# Notebook: a 77-residue minibinder against a bacterial hexapeptide transferase

The target is a transferase hexapeptide protein from bacteria, also described as a six-repeat-containing protein; the chain used here may be one domain of it. Proteins of this family typically coil into a left-handed parallel beta-helix.

Target sequence: MHLSTGPEGRLVLGERVFLNSGVVVSAQRSIEIGDDCKIGDMTALYDSNFHQIEEGAEVGVAPVRLGRNVWLGRGVVVLPGVTIGDHSVVGAGSVVTAAIPPGVLAAGNPARVLRPLRCSEAFRRR

The site lies at the start of the target chain. Two strands, His2 to Thr5 and Arg10 to Leu13, offer backbone edges and mostly uncharged side chains. The loop from Gly6 to Gly9 joins them, and a second loop, from Gly14, carries Glu15. Arg10 and Glu15 give the site one positive and one negative charge to answer.

Starting binder sequence: RKFDLSGNVHLYIDDNGRLYIYNEDGDLLFIVDANVRESRLVIERPSDDRLRISDKDGNSVTIDKDSPFSVERLKKQ

This is the structural model for those sequences.
Amino acid sequence: MHLSTGPEGRLVLGERVFLNSGVVVSAQRSIEIGDDCKIGDMTALYDSNFHQIEEGAEVGVAPVRLGRNVWLGRGVVVLPGVTIGDHSVVGAGSVVTAAIPPGVLAAGNPARVLRPLRCSEAFRRR
Amino acid sequence: RKFDLSGNVHLYIDDNGRLYIYNEDGDLLFIVDANVRESRLVIERPSDDRLRISDKDGNSVTIDKDSPFSVERLKKQ
């Protein structure tokens, strides 16, 4: 597992966060991972594009936040500025480009909400 | 050798929850026993030449260009 911070970066790992093999978390500004999250193999979280997309543009940098009890499948990519709400699941191999509401199953590239999940406030994945 | 912290800092976690901390040049700066799997941790840059790692109980370690290489546990500051 590999974490990195830029010279102004901040990274918060909640309690009981599981980071599987090959996970990368790269914080140039801010990445927060809530309690009880499970992050599948080879998943990557970035809050910076690192490079200008074109002449005259700024490098995109925007915070990433996972709520509590979020499960990211294997090989997920979470892009700058994404928030994933509490209790949500992102299917393996997905690319998350926009906010995912709490309590849903989302998947795809780009990830889309597939259905709600039944999650009580106290629910915590095994 | 003089250590440069002005760029990105890279942290690798082993199976025992230790953090291995490198600068952009690949120099191993510090090893911190942070219990990453069980504790809430904040990893931050108080300035562009410092790295601080702290837990929910106020235990922390701060690393700068003058810090000798060592293996440390988080502790009250």

The binder lays its strand 1 (around residues 9 to 13) along the target's first strand and its strand 4 (around 41 to 44) along the second, with backbone hydrogen bonds on both sides. Every structure and every change in binding described here is computed by a model; none has been measured. Each variant carries one edit to the running best, which at first is the starting design.

## 1. Glutamine in place of Arg45

The binder's Arg45 sits in the loop after strand 4. Its side chain hydrogen-bonds to the backbone of the target's Thr5 and Gly6 and packs against Thr5, Gly6 and Pro7, while its own backbone bonds with that of Gly9. In our computational screen, this edit is predicted to weaken binding, so the running best stands. Gln45 keeps the backbone bond to Gly9 but packs only on Pro7. The likely reason is size: glutamine is shorter and covers less of the loop.

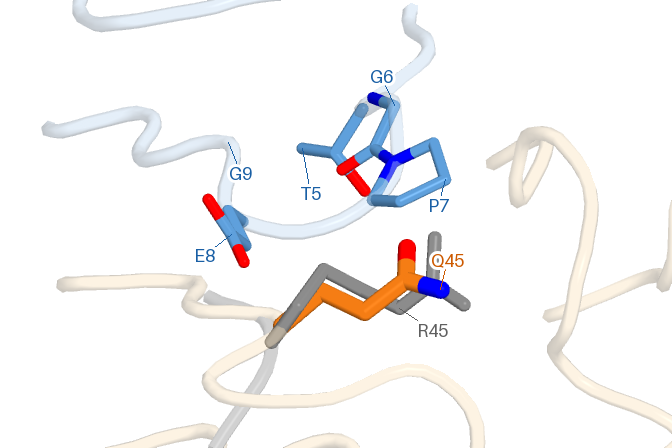
Close-up of glutamine in place of Arg45, old side chain gray and new one orange, with the target's Thr5, Gly6, Pro7, Glu8 and Gly9 in blue. Throughout, dashed lines are the polar contacts of just the one model drawn; the description keeps to bonds found in a majority of the models.

## 2. Phenylalanine in place of Leu41

Leu41 opens the binder's strand 4 and shares a backbone hydrogen bond with the target's Leu13. The phenylalanine variant, set against the running best, is predicted to be a weaker binder of the target, and it is set aside. Phe41 makes the same backbone bond, so the contacts do not explain the loss.

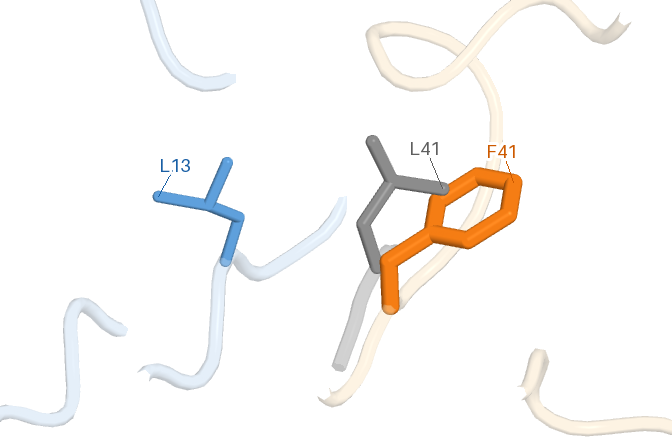
Close-up of phenylalanine in place of Leu41, with the target's Leu13 drawn.

## 3. Alanine in place of Val9

Val9, in the binder's strand 1, meets the target through a backbone hydrogen bond with Thr5; its side chain has no notable contact. Were the binder to take on alanine here, the expected result would be about the same binding. The running best is kept. Ala9 holds the same backbone bond, and trimming a side chain that touches little plausibly costs little.

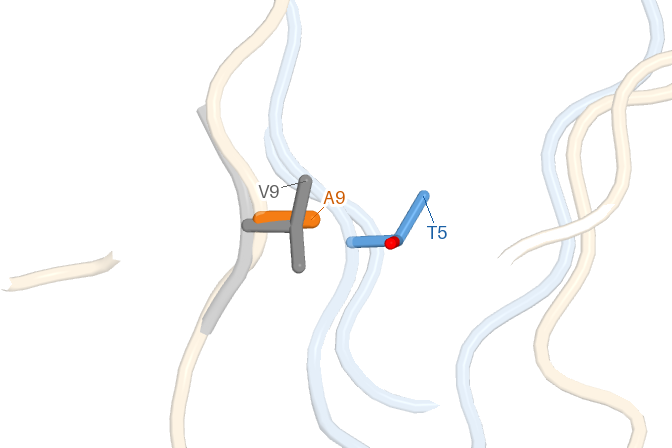
Close-up of alanine in place of Val9, with the target's Thr5 drawn.

## 4. Alanine in place of Glu44

Glu44, in the binder's strand 4, packs on the target's Arg10 and forms a salt bridge with it. It is through alanine at this position that the binder is modified, and its predicted affinity for the target falls sharply. The edit is not carried forward. Ala44 only grazes the target's Gly9 and Arg10. The probable cause is the lost charge pairing, which leaves Arg10 without its acidic partner.

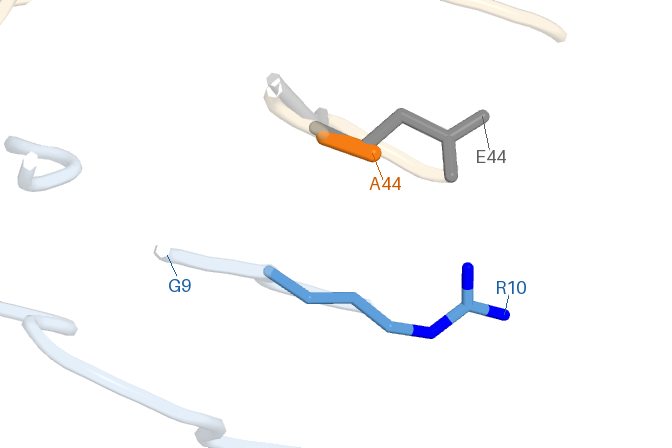
Close-up of alanine in place of Glu44, with the target's Gly9 and Arg10 drawn.

## 5. Tryptophan in place of Asn8

Asn8 lies in the loop just before the binder's strand 1 and hydrogen-bonds to the target's Gln28. Tryptophan here, compared with the running best, is predicted to enhance affinity for the target, and the variant becomes the new running best. Trp8 gives up the bond to Gln28 but packs over the target's Ser4, Thr5, Gly6, Ser26, Ala27, Gln28 and Phe50. Nearby, the binder's Arg45 loses its contacts with Thr5. A large aromatic surface covering many residues probably outweighs one polar contact.

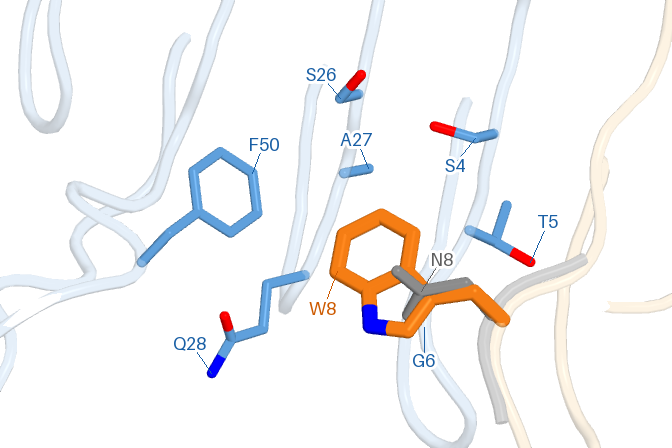
Close-up of tryptophan in place of Asn8, with the target's Ser4, Thr5, Gly6, Ser26, Ala27, Gln28 and Phe50 drawn.

## 6. Glutamine in place of Arg45, beside Trp8

With Trp8 present, the binder's Arg45 hydrogen-bonds to the backbone of the target's Gly6, packs on Gly6, Pro7 and Glu8, and keeps its backbone bond with Gly9. In our computational screen, the glutamine edit is predicted to weaken binding by a wide margin; the running best is unchanged. Gln45 still bonds to the backbone of Gly6 and gains a hydrogen bond to Thr5, but its packing on the loop is gone. Hydrogen bonds from a shorter side chain do not seem to make up for that lost cover.

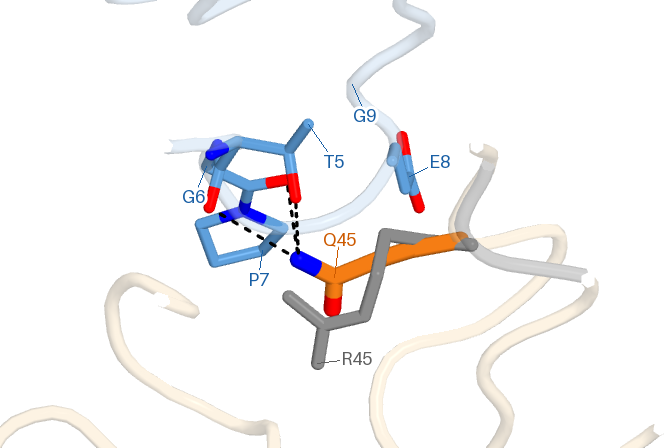
Close-up of glutamine in place of Arg45 in the Trp8 design, with the target's Thr5, Gly6, Pro7, Glu8 and Gly9 drawn.

## 7. Tyrosine in place of Leu11

Leu11, in the middle of the binder's strand 1, shares a backbone hydrogen bond with the target's Leu3 and packs on that residue. The tyrosine variant, set against the running best, is predicted to be a stronger binder of the target, and it becomes the new running best. Tyr11 keeps the contacts with Leu3, extends its packing to Ser4 and Thr5, and hydrogen-bonds to Thr5. Tyrosine plausibly suits this mixed patch because it offers both an aromatic ring and a polar hydroxyl.

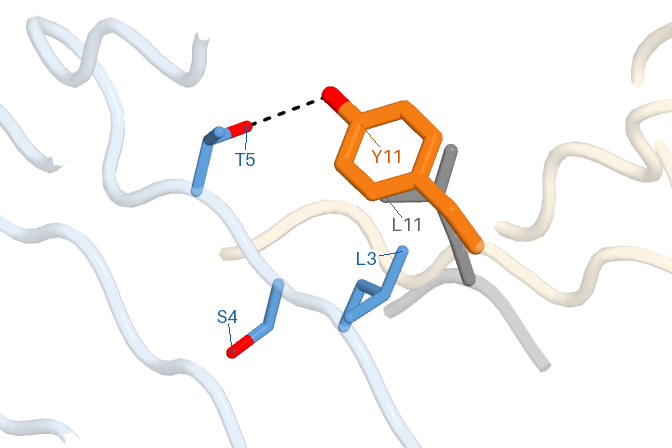
Close-up of tyrosine in place of Leu11, with the target's Leu3, Ser4 and Thr5 drawn.

## 8. Phenylalanine in place of Lys2

Lys2, near the start of the binder, has no steady contact with the target. Were the binder to take on phenylalanine here, the expected result would be a loss of binding, so the running best remains. Phe2 does not reach the target either. The binder's Arg45 loses its hydrogen bonds to the target's Thr5, but nothing in the contacts shows how an edit at position 2 would cause this.

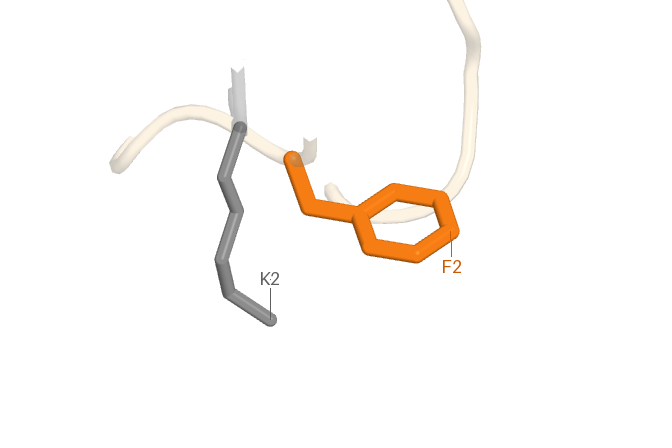
Close-up of phenylalanine in place of Lys2, with no target residue close enough to be drawn.

## 9. Tyrosine in place of Arg45

In the running best, the binder's Arg45 hydrogen-bonds to the side chain of the target's Thr5 and to the backbone of Thr5 and Gly6. It packs on Thr5, Pro7, Glu8 and Gly9, and its backbone bonds with Gly9. It is through tyrosine at this position that the binder is modified, and its predicted affinity for the target holds about steady. The edit is not adopted. Tyr45 loses the backbone bonds but keeps the hydrogen bond to Thr5 and packs from Thr5 through Gly9. Broad aromatic packing may stand in for arginine's reach.

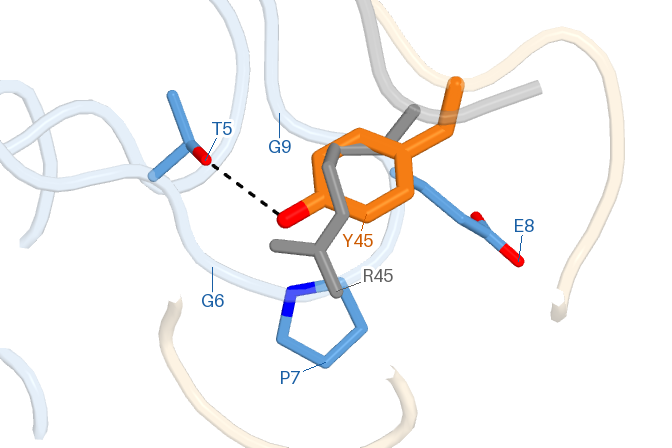
Close-up of tyrosine in place of Arg45, with the target's Thr5, Gly6, Pro7, Glu8 and Gly9 drawn.

## 10. Lysine in place of Arg45

The starting point is the same Arg45, with the same wide set of contacts across the target's loop. Lysine here, compared with the running best, is predicted to reduce affinity for the target greatly, and the running best stays. Lys45 is left with a single hydrogen bond, to the backbone of the target's Pro7. Since lysine keeps the positive charge, charge alone does not appear to be enough.

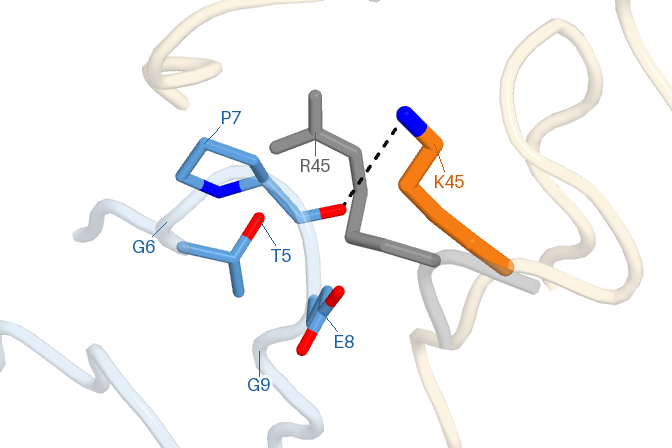
Close-up of lysine in place of Arg45, with the target's Thr5, Gly6, Pro7, Glu8 and Gly9 drawn.

## 11. Proline in place of Leu41

Leu41 now packs on the target's Leu13 as well as sharing a backbone hydrogen bond with it. In our computational screen, the proline edit is predicted to weaken binding severely; it is dropped. Pro41 retains both contacts, while the neighboring binder residue Arg40 swaps its packing on the target's Val12 for Gly14 and a salt bridge with Asp35. The direct contacts do not account for the drop, though proline's rigid backbone is generally a poor fit in a strand.

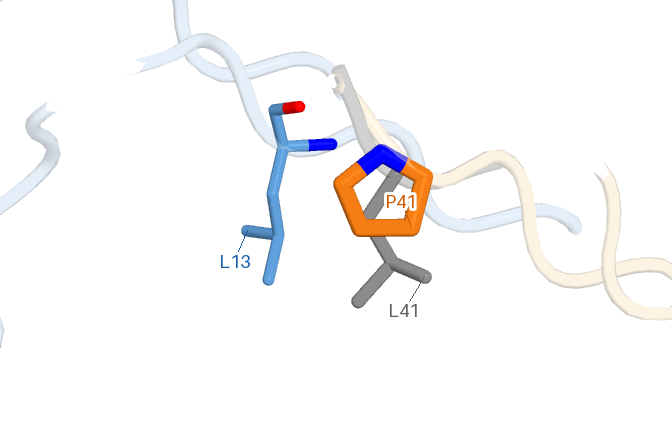
Close-up of proline in place of Leu41, with the target's Leu13 drawn.

## 12. Alanine in place of Glu38

Glu38, in the loop before the binder's strand 4, comes only marginally near the target's Glu15. The alanine variant, set against the running best, is predicted to be an equivalent binder of the target, near enough, and the running best is retained. Ala38 has the same marginal contact, so there was probably little to lose.

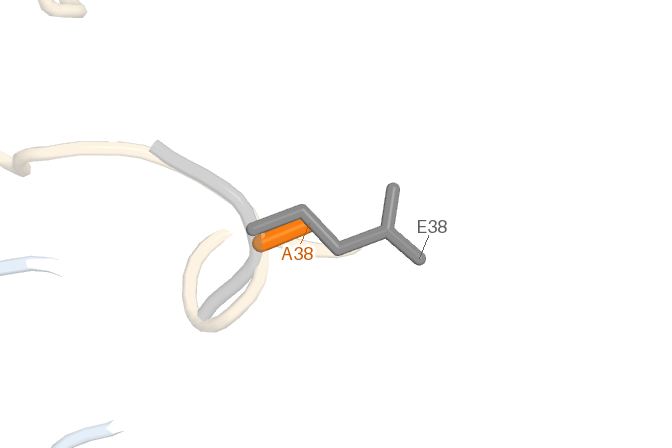
Close-up of alanine in place of Glu38, with no target residue close enough to be drawn.

## 13. Tyrosine in place of His10

His10, in the binder's strand 1, hydrogen-bonds to the target's His2 and packs on His2 and Ser4. Were the binder to take on tyrosine here, the expected result would be roughly unchanged binding. The running best is not replaced. Tyr10 loses the hydrogen bond but packs on the same two residues, which suggests that an aromatic ring is what matters most here.

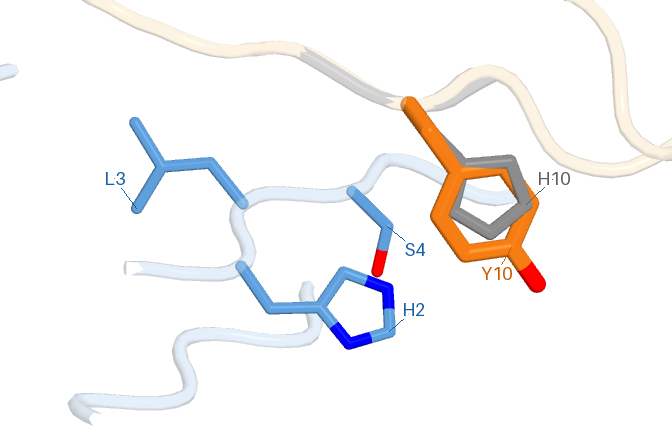
Close-up of tyrosine in place of His10, with the target's His2, Leu3 and Ser4 drawn.

## 14. Glutamine in place of Glu38

The binder's Glu38 is again the residue edited, with its faint contact to the target's Glu15. It is through glutamine that the binder is modified, and its predicted affinity for the target falls. The running best holds. Gln38 lies at the margin of both Glu15 and Arg16, and such weak contacts do not explain the result.

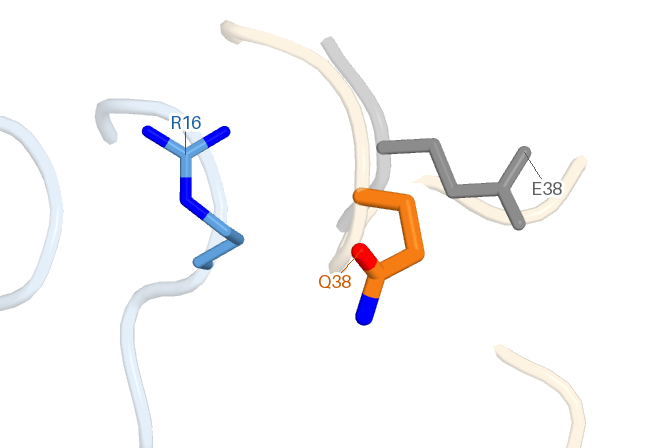
Close-up of glutamine in place of Glu38, with the target's Arg16 drawn.

## 15. Methionine in place of Ile43

Ile43, in the binder's strand 4, shares a backbone hydrogen bond with the target's Leu11 and packs on it. Methionine here, compared with the running best, is predicted to enhance affinity for the target, and this variant becomes the new running best. Met43 keeps the contacts with Leu11 and adds packing on Leu13, although the binder's Arg45 loses its hydrogen bonds to Thr5. The gain may come from a longer, flexible nonpolar chain that reaches both leucines.

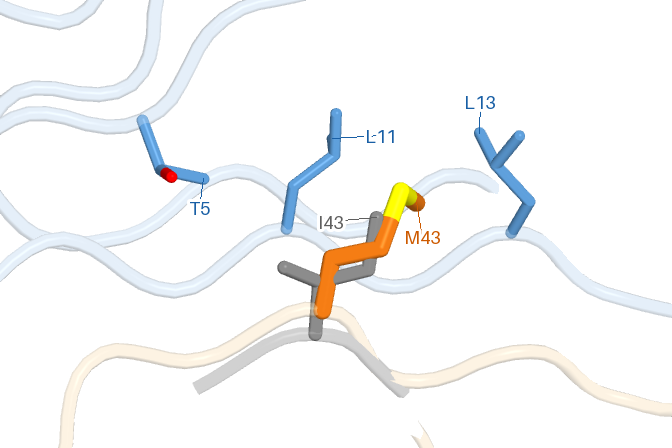
Close-up of methionine in place of Ile43, with the target's Thr5, Leu11 and Leu13 drawn.

## 16. Threonine in place of Ser39

Ser39, in the loop leading to the binder's strand 4, skims the target's Leu13, Gly14 and Glu15. In our computational screen, the threonine edit is predicted to weaken binding, and it goes no further. Thr39 skims the same three residues, so the contacts offer no reason.

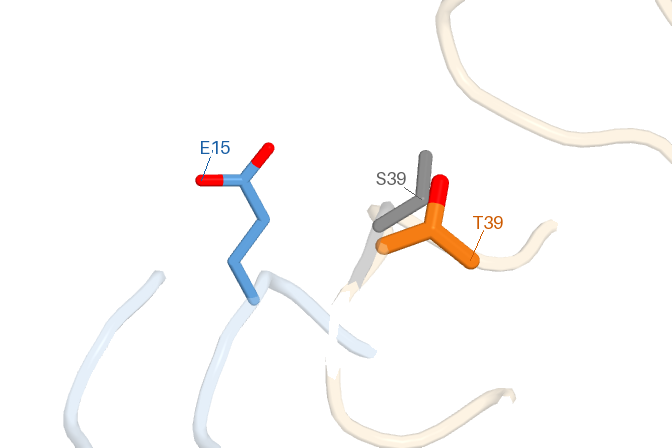
Close-up of threonine in place of Ser39, with the target's Glu15 drawn.

## 17. Leucine in place of Val9

Val9 still meets the target's Thr5 only through a backbone hydrogen bond. The leucine variant, set against the running best, is predicted to be a weaker binder of the target, and the running best continues. Leu9 makes the same backbone bond and no new contact. The extra bulk gains nothing visible, but the contacts do not show why it should cost anything.

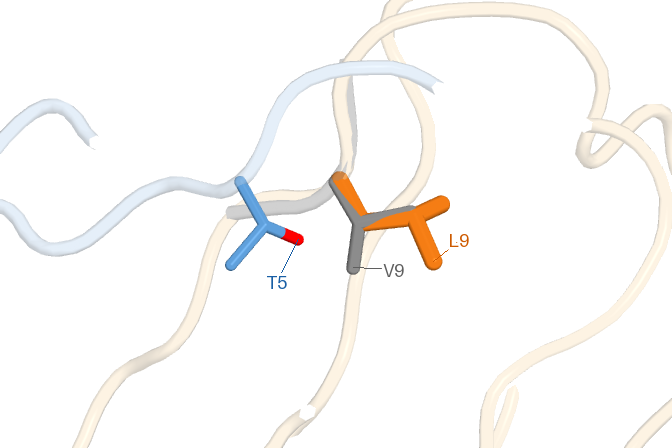
Close-up of leucine in place of Val9, with the target's Thr5 drawn.

## 18. Glutamine in place of Arg45, beside Met43

Here the binder's Arg45 hydrogen-bonds to the backbone of the target's Gly6, packs on Pro7 and Glu8, and has its backbone bond with Gly9. Were the binder to take on glutamine, the expected result would be a large loss of binding, so Arg45 stays. Gln45 packs on Glu8 alone and keeps only the Gly9 bond. As before, the shorter side chain probably covers too little of the loop.

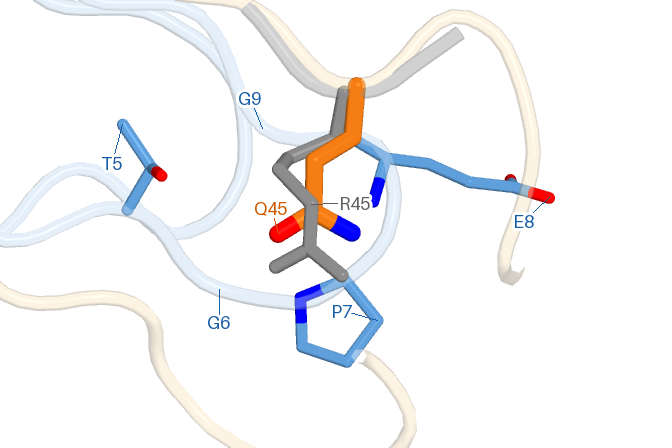
Close-up of glutamine in place of Arg45 in the Met43 design, with the target's Thr5, Gly6, Pro7, Glu8 and Gly9 drawn.

## 19. Phenylalanine in place of Tyr11

Tyr11 shares a backbone hydrogen bond with the target's Leu3, packs on Leu3, Ser4 and Thr5, and hydrogen-bonds to Thr5. It is through phenylalanine that the binder is modified, and its predicted affinity for the target falls. The running best is unchanged. Phe11 keeps everything except the hydrogen bond to Thr5. The two side chains differ only by a hydroxyl, so that bond is the likely source of the difference.

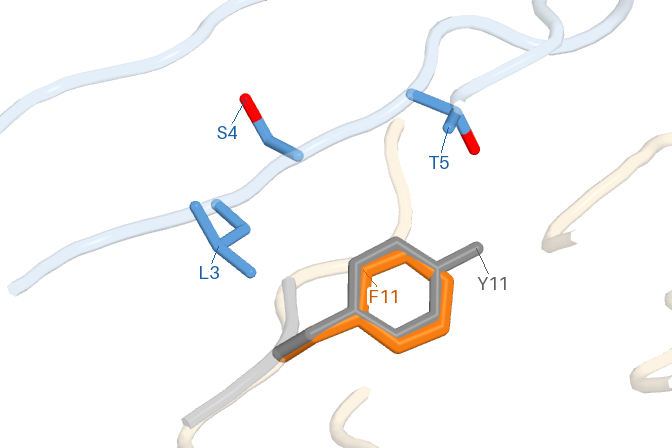
Close-up of phenylalanine in place of Tyr11, with the target's Leu3, Ser4 and Thr5 drawn.

## The final design

The overall best is the running best reached with Met43, which also carries Trp8 and Tyr11. It is predicted to bind far more strongly than the starting design.

Final binder sequence: RKFDLSGWVHYYIDDNGRLYIYNEDGDLLFIVDANVRESRLVMERPSDDRLRISDKDGNSVTIDKDSPFSVERLKKQ

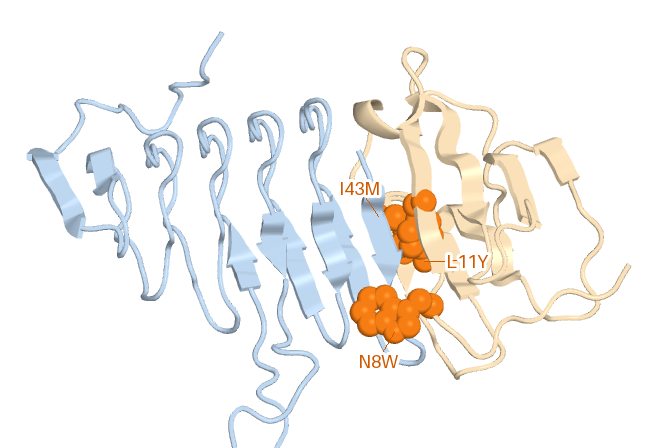
The whole final complex, target pale blue and binder pale orange, with the side chains that differ from the start as orange spheres.

## What this target wants from a binder

The predictions favor a binder that pairs its strands with both target strands and then covers the surface around them. At position 8, they favor a large aromatic side chain: tryptophan spreads over the area from the target's Ser4 to Phe50, where asparagine makes one polar contact. At position 11, they favor a ring with a hydroxyl, since tyrosine is preferred to both leucine and phenylalanine. Position 43 suits a long, flexible nonpolar chain that can lie over Leu11 and Leu13.

Position 44 calls for an acid to pair with the target's Arg10; alanine is the only replacement tried, and it costs a great deal. Position 45 needs a side chain that covers the Gly6 to Gly9 loop. Arginine does this, and tyrosine does about as well in the one background where it was tried. Glutamine is disfavored in all three backgrounds, and lysine fails despite its charge.

At position 10, histidine and tyrosine are about equal. Position 9 tolerates valine or alanine, but leucine is disfavored. Leu41 is best left alone, as phenylalanine is predicted to be worse and proline much worse. Around the edge, phenylalanine at 2, glutamine at 38 and threonine at 39 are also best avoided, though the contacts do not say why.